The starting design is an 85-residue minibinder with four helices, set against a polymerase/histidinol phosphatase N-terminal domain-containing protein from Halobacteroidaceae (possibly just one domain of it).

Target sequence: MDKVDLHTHTCYSADGEIRPREIVSMAKKKGLKAIAITDHDTVDGLEEALQTGEEEEIEVIPGIEFDTKYKEENLHILGYYLDWHDNRLIEITKNIRDKQYQQAKERVKLLQEMDFAINWEDVEEEANIIPVGGIIAKVLLNNGLNDKDPRLEPYYNGQRSDQPYFNFYLDYFLPGKPASVPANMPDSRDIIALIKELNGIAVLAHPGSAINLDDNEEILYELIDSGLDGMEAYSTYHSIKENEEFAKWAANHQMLITAGSDFHGHLKPDIELGGIEKNNYSIVEEMKSKFLA

Starting binder: KLSDNELYSELMKWFKRKFGNNAEKALKYLKRIYGEDSPLVKKLQKVADDDDDDDDDFLDEEDRKKRKKHVMQRLMKILEDELGI

The two are predicted to dock like this:
């Protein structure tokens, strides 16, 4: 059976590390028939990936994974085969990135208001893409300007010094903590509608992370009403029972059923490219024949 | 300089060193930070409860190890998504 992986991340994701060309080459070497590139909130890796797919004769599916929110749930929405050059997509992905950037700036401002010595320019320079809270903590603890602050002693030499950046994040940036700033994510329904307007296929990623069919099943009906085409019933983040439950639910509602690994490279070393069950190329055939018409 | 990816990798190594594949221990730690009634802790509790499935108590040792590792992976995914780390 020809196999695919419909959920992968490149270095264009903040939590990814591998260039698009390299991931496509790896997929070819593993014998995958197709691979989707689905970076978080960006399409910047797609041109390189698609070009490599042509050169190496492996099918590359253009995609994106949007970070969204609906009814207090963080929902990831995958988009496949969308018009990714359309200005509407370019503008919303820029807006999402700008909001993440402003969240980081506000976190630094809150730390300054607490009399920590840190400036935004050093944080911005240290970050590769977006200054996540761990980068902010790293700059704060290493800039040499707070060495005598008793609030930071636990991170230098105390009980929190075993992983000071993460421990600082937990103590200062979590919801309800002194320097917390809420994420300003787009509404899941608006993103699903946009994907459909851009001629794409909208798929709910790893639904088990947010949906319990005994508890908040109504969210699925509301997403379908907004244009949701399918769900990633087979995910490395599901139990076998969850895979089967979501696959059965999706089948009963005539939805597309997908499979994806969420491969990131060695950042998630137990997740292999293509290492997911039911990842048959027939999924891609169904996408083309039934959902892209 | 250390990229976002390398910082994330160090975090994953630390979490593994601190808790191993013991989802119950990790959850107990996170309950102290977030409180038992938080939506995040409730999601994490559901994943940890899968590890306490009485029907699978007699899995062989290798399968039991794989299950515990997978439960921790699922727990970490929820934490990542909720915290944006």
């Amino acid at each position: 059976m020809d196999k695919v992986d419909l959920h992968t991340h490149t270095c264009y994701s903040a939590d990814g590390e591998i260039r698009p060309r390299e991931i496509v080459s790896m997929a070819k070497k593993k014998g995958l028939k197709a691979i989707a590139i689905t970076d978080h909130d960006t399409v910047d890796g797609l041109e390189e990936a698609l070009q490599t797919g042509e050169e190496e004769e492996i099918e590359v599916i253009p995609g994106i994974e949007f970070d969204t929110k609906y009814k207090e749930e963080n929902l990831h929405i995958l988009g496949y085969y969308l018009d990714w050059h359309d200005n509407r997509l370019i503008e919303i992905t820029k807006n999402i990135r700008d909001k993440q950037y402003q969240q980081a700036k506000e976190r630094v401002k809150l730390l300054q208001e607490m009399d920590f010595a840190i400036n935004w320019e050093d944080v911005e320079e240290e970050a590769n893409i977006i200054p996540v809270g761990g980068i902010i903590a790293k700059v704060l603890l290493n800039n040499g300007l707070n060495d005598k602050d008793p609030r930071l002693e636990p991170y230098y030499n105390g009980q929190r010094s075993d992983q000071p950046y993460f421990n600082f994040y937990l103590d200062y940036f979590l919801p309800g903590k002194p320097a917390s700033v809420p994420a300003n994510m787009p509404d899941s329904r608006d993103i699903i509608a946009l994907i459909k307007e851009l001629n794409g296929i909208a798929v709910l990623a790893h639904p088990g992370s947010a949906i319990n069919l005994d508890d908040n099943e109504e969210i699925l009906y509301e997403l379908i009403d907004s244009g949701l085409d399918g769900m990633e019933a087979y995910s490395t983040y599901h139990s076998i029972k969850e895979n089967e439950e979501f696959a059965k639910w999706a089948a009963n509602h005539q939805m597309l059923i997908t499979a994806g690994s969420d491969f990131h490279g060695h950042l998630k070393p137990d997740i292999e490219l293509g290492g997911i069950e039911k990842n048959n190329y027939s999924i891609v055939e169904e996408m083309k024949s039934k959902f892209l018409a | 300089k250390l990229s976002d990816n390398e910082l994330y990798s160090e975090l994953m190594k630390w979490f593994k060193r601190k808790f191993g594949n013991n989802a119950e221990k990790a959850l107990k730690y996170l309950k102290r930070i977030y409180g038992e009634d938080s939506p995040l802790v409730k999601k994490l509790q559901k994943v940890a409860d899968d590890d306490d499935d009485d029907d699978d108590d007699f899995l062989d040792e290798e399968d039991r190890k794989k299950r515990k590792k997978h439960v921790m992976q699922r727990l970490m995914k929820i934490l990542e998504d909720e915290l944006g780390i």

Every structure here is modelled, and every effect on binding is judged by computation from the modelled interface, not measured.

Binder helix 1 lays L7 against target G134, I135 and Y165, L11 against target F166, and Y8 against target L267 and K268. Helix 4 runs past target T236 to S239, with binder K69, R74 and E80 forming salt bridges to target D270, E242 and K268. Helices 2 and 3 make sparser contacts. All substitutions are in the binder, and each mutant is built on and compared with the running best.

## Mutant 1

What happens with Y8Q in helix 1, plus R74A and K77R in helix 4?

Result: This is a poorer predicted binder, and the starting design stays. Y8 rested on target L267 and K268, whereas glutamine only grazes target V132. Alanine at 74 gives up the salt bridge to target E242 and most of the packing. R77 keeps target Y237 but loses H206. Any of these losses could be responsible.

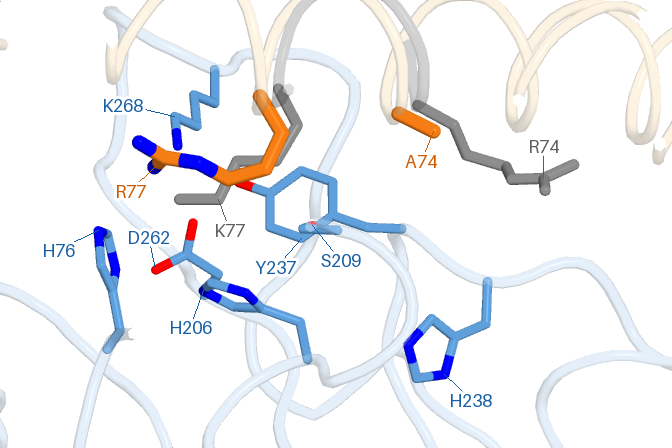
K77R and R74A near target H206, Y237 and K268, with old side chains gray, new ones orange and target residues blue. These views use one predicted model apiece and draw its polar contacts as dashes; only those that persist from model to model count as bonds in the text.

## Mutant 2

How does D81L, late in helix 4, fare?

Result: The modelled interface improves, and D81L is carried forward. Aspartate only skimmed target N74, H76 and H206. Leucine settles against target N74, H76 and S209, and its backbone hydrogen-bonds to N74. An uncharged side chain probably fills this spot without the cost of stripping water from a carboxylate.

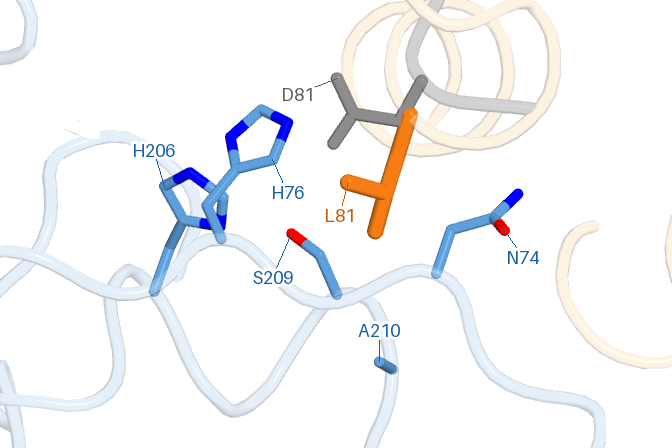
D81L beside target N74, H76, H206 and S209.

## Mutant 3

What comes of Y8S and L11F in helix 1, with I78A in helix 4?

Result: Predicted binding is reduced, so the running best stands. F11 meets target F166 more fully than leucine did, but S8 loses target K268 and A78 loses target S209. Shortening these side chains may cost more than the aromatic contact returns. Both mutants that remove Y8 have fallen back, though neither isolates it.

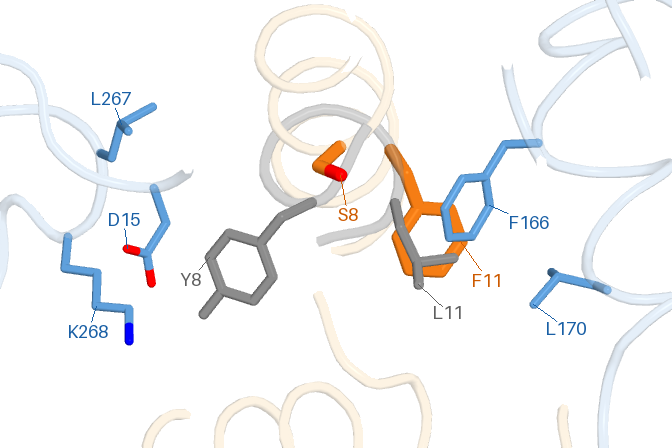
L11F and Y8S with target F166, L267 and K268.

## Mutant 4

What do L2T and I85F at the chain ends do, together with D51Y in helix 3?

Result: Predicted binding is about unchanged, and none is kept. L2 brushed target I135 and K138, while threonine hydrogen-bonds to target E126 and K138. F85 reaches target F166, where isoleucine had no lasting contact. Position 51 stays clear of the target either way. The added contacts bring no evident gain.

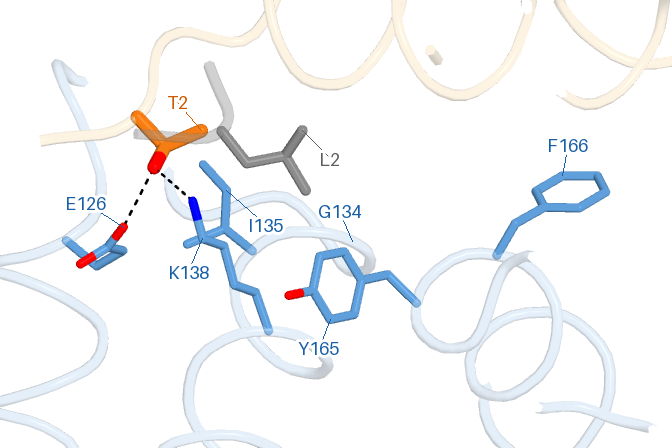
L2T near target E126, I135 and K138.

## Mutant 5

How does the design respond to D4I in the opening loop, with K69Y and Q73R in helix 4?

Result: It scores below the running best and is dropped. I4 adds target A14 to the existing contact with V132. Y69 still lies against target D270 but cannot form lysine's salt bridge. R73 takes over that pairing and keeps glutamine's contacts. The contacts do not readily explain the decline.

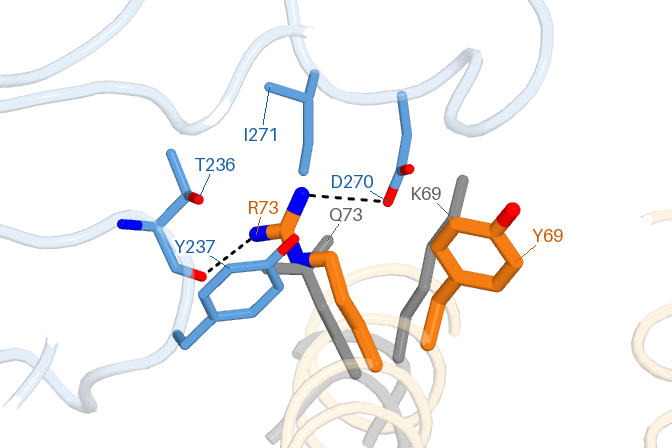
Q73R and K69Y by target T236, Y237, D270 and I271.

## Mutant 6

What about N5G in the opening loop, W14Y in helix 1 and Q73L in helix 4?

Result: The modelled interface holds roughly level, and the running best remains. G5 loses asparagine's hydrogen bond to target G16 and most of its packing. Y14 touches target D162 as well as Q163, which tryptophan already reached. L73 stays on target Y237 and I271 but drops the hydrogen bond to T236. Gains and losses may cancel.

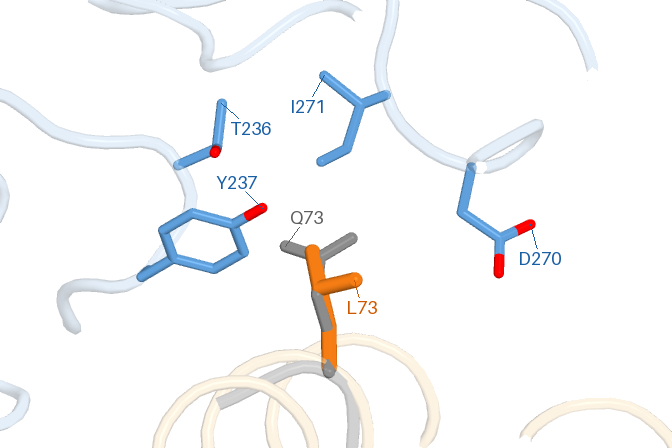
Q73L among target T236, Y237, D270 and I271.

## Mutant 7

What follows from W14Y in helix 1, Y34M in helix 2 and R67N in helix 4?

Result: This is a better predicted binder, and all three are carried forward. Y14 adds a hydrogen bond from its side of the interface to target D162 while keeping Q163. Position 34 shifts from target L174 to L170, a natural partner for flexible, nonpolar methionine. R67 made no persistent contact, but N67 lies against target S239 and I240 and hydrogen-bonds to the I240 backbone. The gain comes despite losing the bridge from binder K69 to target D270, and cannot be assigned to one substitution.

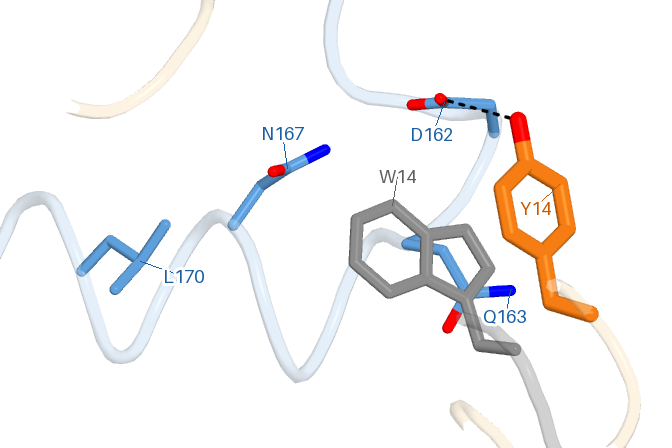
W14Y next to target D162 and Q163.

## Mutant 8

Where do K1L at the N-terminus, with H70Y and K77T in helix 4, take the design?

Result: The modelled interface deteriorates sharply, and the mutant is discarded. L1 merely brushes target E17, and Y70 touches more of target T236, H238 and S239 than histidine did. K77, however, lay along target H206 and Y237 and formed a salt bridge with D262. Short, neutral threonine retains only Y237. That loss is a plausible cause, although the bulkier Y70 could contribute, since binder R74 also loses target H238 and S239.

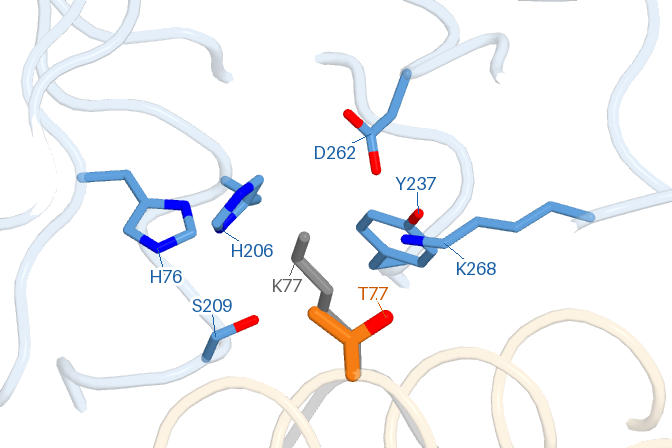
K77T with target H206, Y237, D262 and K268.

## Mutant 9

What is the effect of L7Y in helix 1?

Result: Predicted binding is reduced, so leucine stays. L7 nestles among target G134, Y165, F166 and Y169, and tyrosine keeps all but Y169. Nearby, binder S3 loses target L267, and binder D4 loses A14 and a hydrogen bond to I129. The larger, more polar ring probably fits this site less well and unsettles the opening loop.

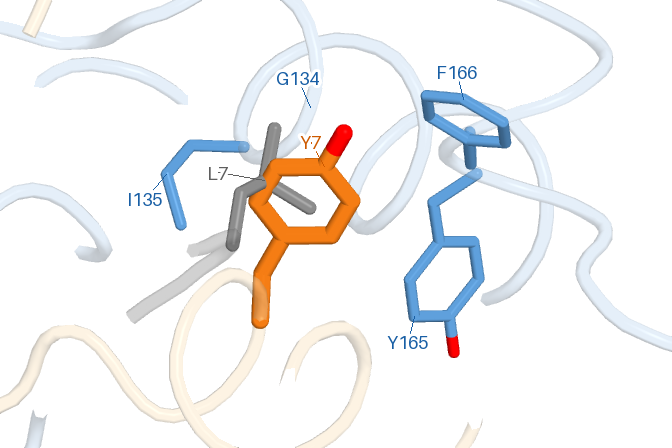
L7Y by target G134, Y165 and F166, with the old binder laid onto the new pose.

## Mutant 10

How do K25G in helix 2, D50K in helix 3 and Q73L in helix 4 work out?

Result: The mutant scores above the running best, and all three are carried forward. Position 25 is out of contact before and after. D50 had no stable partner, whereas lysine forms salt bridges with target D214 and E245, and binder K46 now pairs with target D215. L73 trades a hydrogen bond to the target D270 backbone for nonpolar contact with T236 and I271, keeping Y237. Matching the acidic patch is an appealing explanation, but D50K is not tested alone.

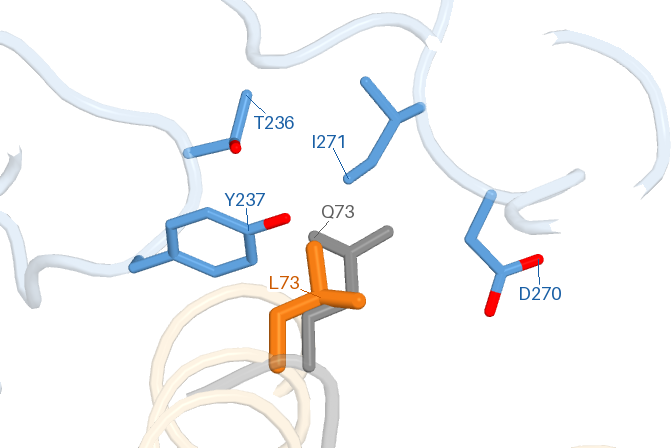
Q73L against target T236, Y237 and I271.

## Mutant 11

Does K66R in helix 4 make a difference?

Result: Predicted binding is essentially unchanged, and lysine is retained. Both side chains form a salt bridge with target E277, and arginine also touches target I240. Either positive residue seems to serve.

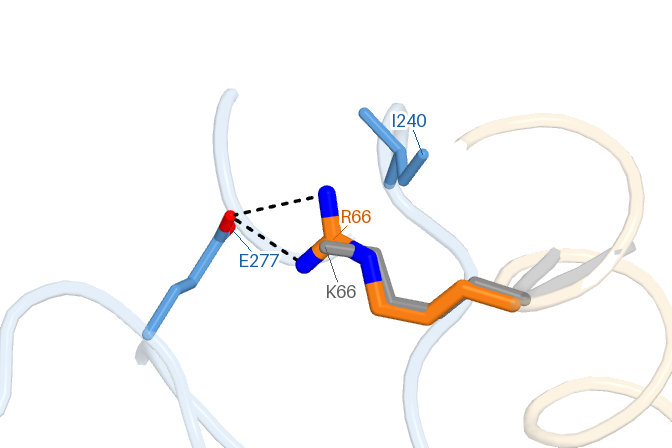
K66R with target I240 and E277.

## Mutant 12

What happens with M34F in helix 2, and L73W and I78F in helix 4?

Result: This is a far poorer predicted binder and is set aside. F34 adds target L174 to L170, and W73 adds target D270 to leucine's contacts, but F78 only grazes target S209, where isoleucine sat snugly. Binder L30 and I33 lose target F166, and binder K50 loses its bridge to target D214. The rings may be too bulky together for the helices to seat as before.

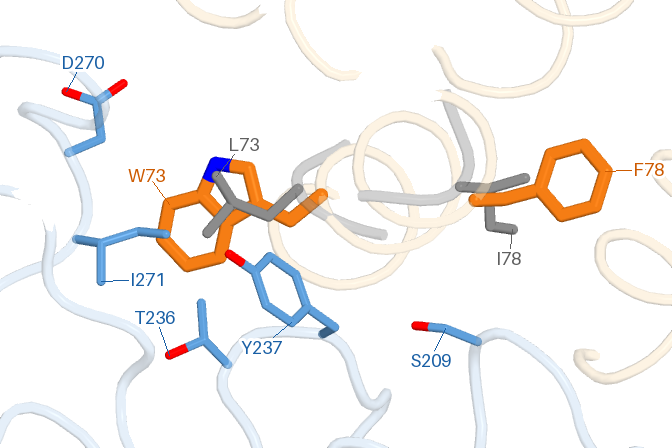
L73W and I78F near target S209, T236, Y237 and I271.

## Mutant 13

What do the loop substitutions L2T, D54E and I85F bring?

Result: The mutant scores about level with the running best, which stays. T2 hydrogen-bonds to target E126 and K138, replacing leucine's backbone bond to N128, while binder D4 loses its bonds to target N128 and I129. E54 reaches target S239 and K241, which aspartate did not. F85 leaves target Y169. Contacts seem to be exchanged without net benefit.

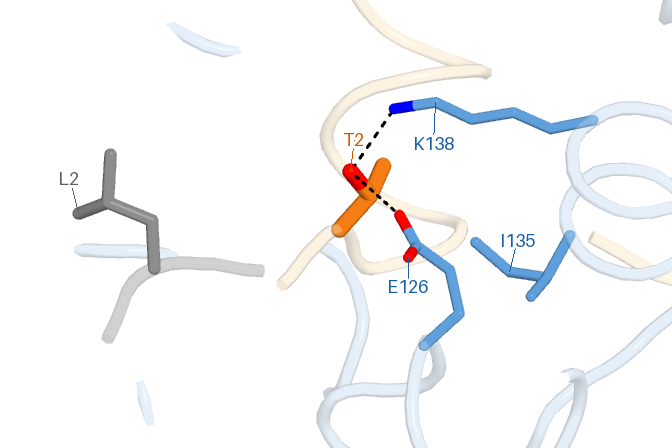
L2T beside target E126, I135 and K138, with the old binder laid onto the new pose.

## Mutant 14

How does L30Q in helix 2 turn out?

Result: The modelled interface deteriorates, and leucine is kept. L30 presses against target F166, which glutamine hardly reaches, and binder I33 loses target F166 and L170 too. A polar amide probably disrupts this hydrophobic cluster.

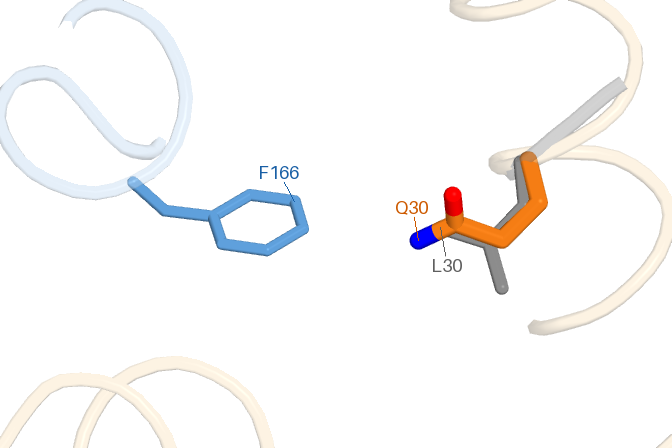
L30Q next to target F166.

## Mutant 15

What does I85F do by itself at the C-terminus?

Result: Predicted binding hardly moves, so it is not adopted. Isoleucine lies on target Y169, whereas phenylalanine goes to target F166, and binder L83 picks up Y169. One hydrophobic contact appears to stand in for another.

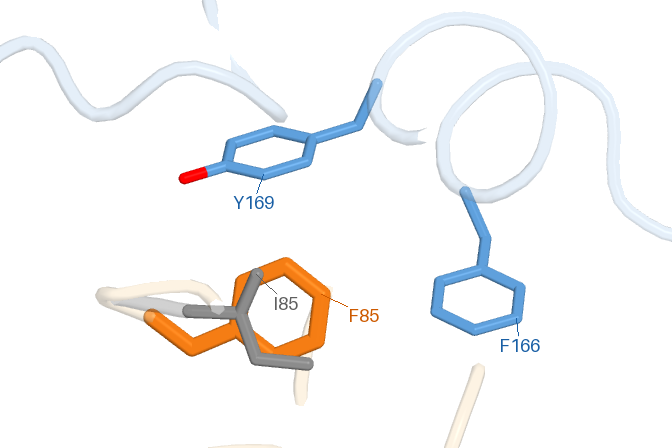
I85F with target F166 and Y169.

## Mutant 16

And D54E alone, in the loop after helix 3?

Result: There is no clear change in predicted binding, and aspartate stays. Neither side chain holds a contact with the target, so those seen for E54 in mutant 13 do not recur.

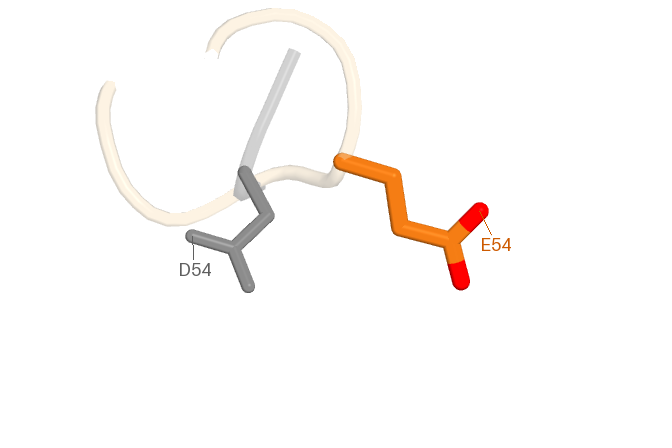
D54E, with no target residue close enough to be drawn.

## Mutant 17

What does L2T do on its own?

Result: The mutant is about as good a predicted binder as the running best and is not kept. Threonine again swaps the backbone bond to target N128 for hydrogen bonds to E126 and K138, and also touches I135. Binder D4 loses its packing with target N128, and binder L7 loses target Y169. New hydrogen bonds at a chain end may just offset the contacts and water they displace.

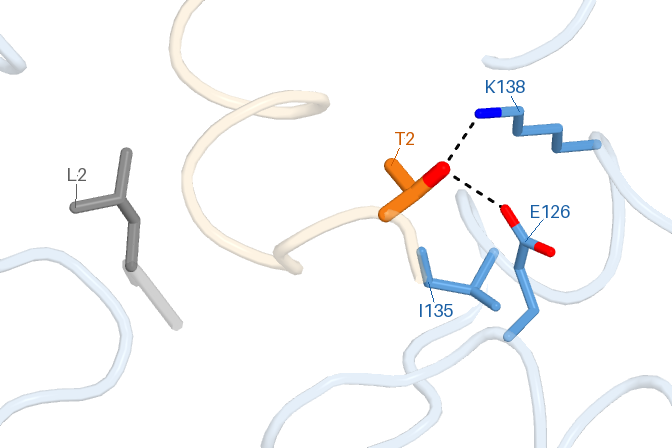
L2T near target E126, I135 and K138, with the old binder laid onto the new pose.

## What this target wants

The overall best is mutant 10, carrying W14Y, K25G, Y34M, D50K, R67N, Q73L and D81L. It is a far better predicted binder than the starting design, and its interface is modelled with confidence.

Final binder: KLSDNELYSELMKYFKRKFGNNAEGALKYLKRIMGEDSPLVKKLQKVADKDDDDDDDFLDEEDRKKNKKHVMLRLMKILELELGI

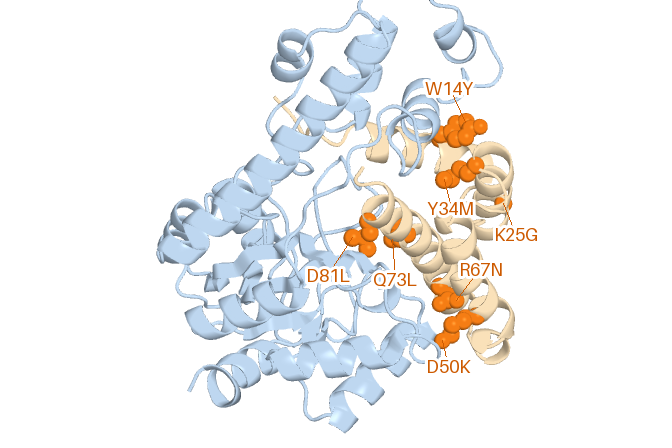
The whole final complex, with the target pale blue, the binder pale orange and side chains that differ from the start as orange spheres.

The predictions favor medium-sized nonpolar side chains over the target's F166, Y169 and L170 surface, supplied by binder L7, L11, L30, I33, M34 and L83. They also favor leucine over aspartate at binder 81, beside target H76. The evidence is firmest at 7, 30 and 81, each changed alone.

Less certainly, since these substitutions came in groups, they favor binder L73 against target Y237 and I271, I78 against S209, Y8 against K268, and hydrogen bonds from Y14 to D162 and N67 to the I240 backbone. Positive residues suit the target's acids: binder K50 for D214 and E245, K77 for D262, R74 for E242, and lysine or arginine at 66 for E277.

The predictions argue against tyrosine at binder 7, glutamine at 30, and large rings at 34, 73 and 78 together. Mutants that shorten 8, 74 or 78, or replace K77, also score lower. The changes tried at 2, 54 and 85 make little modelled difference, even when they add contacts.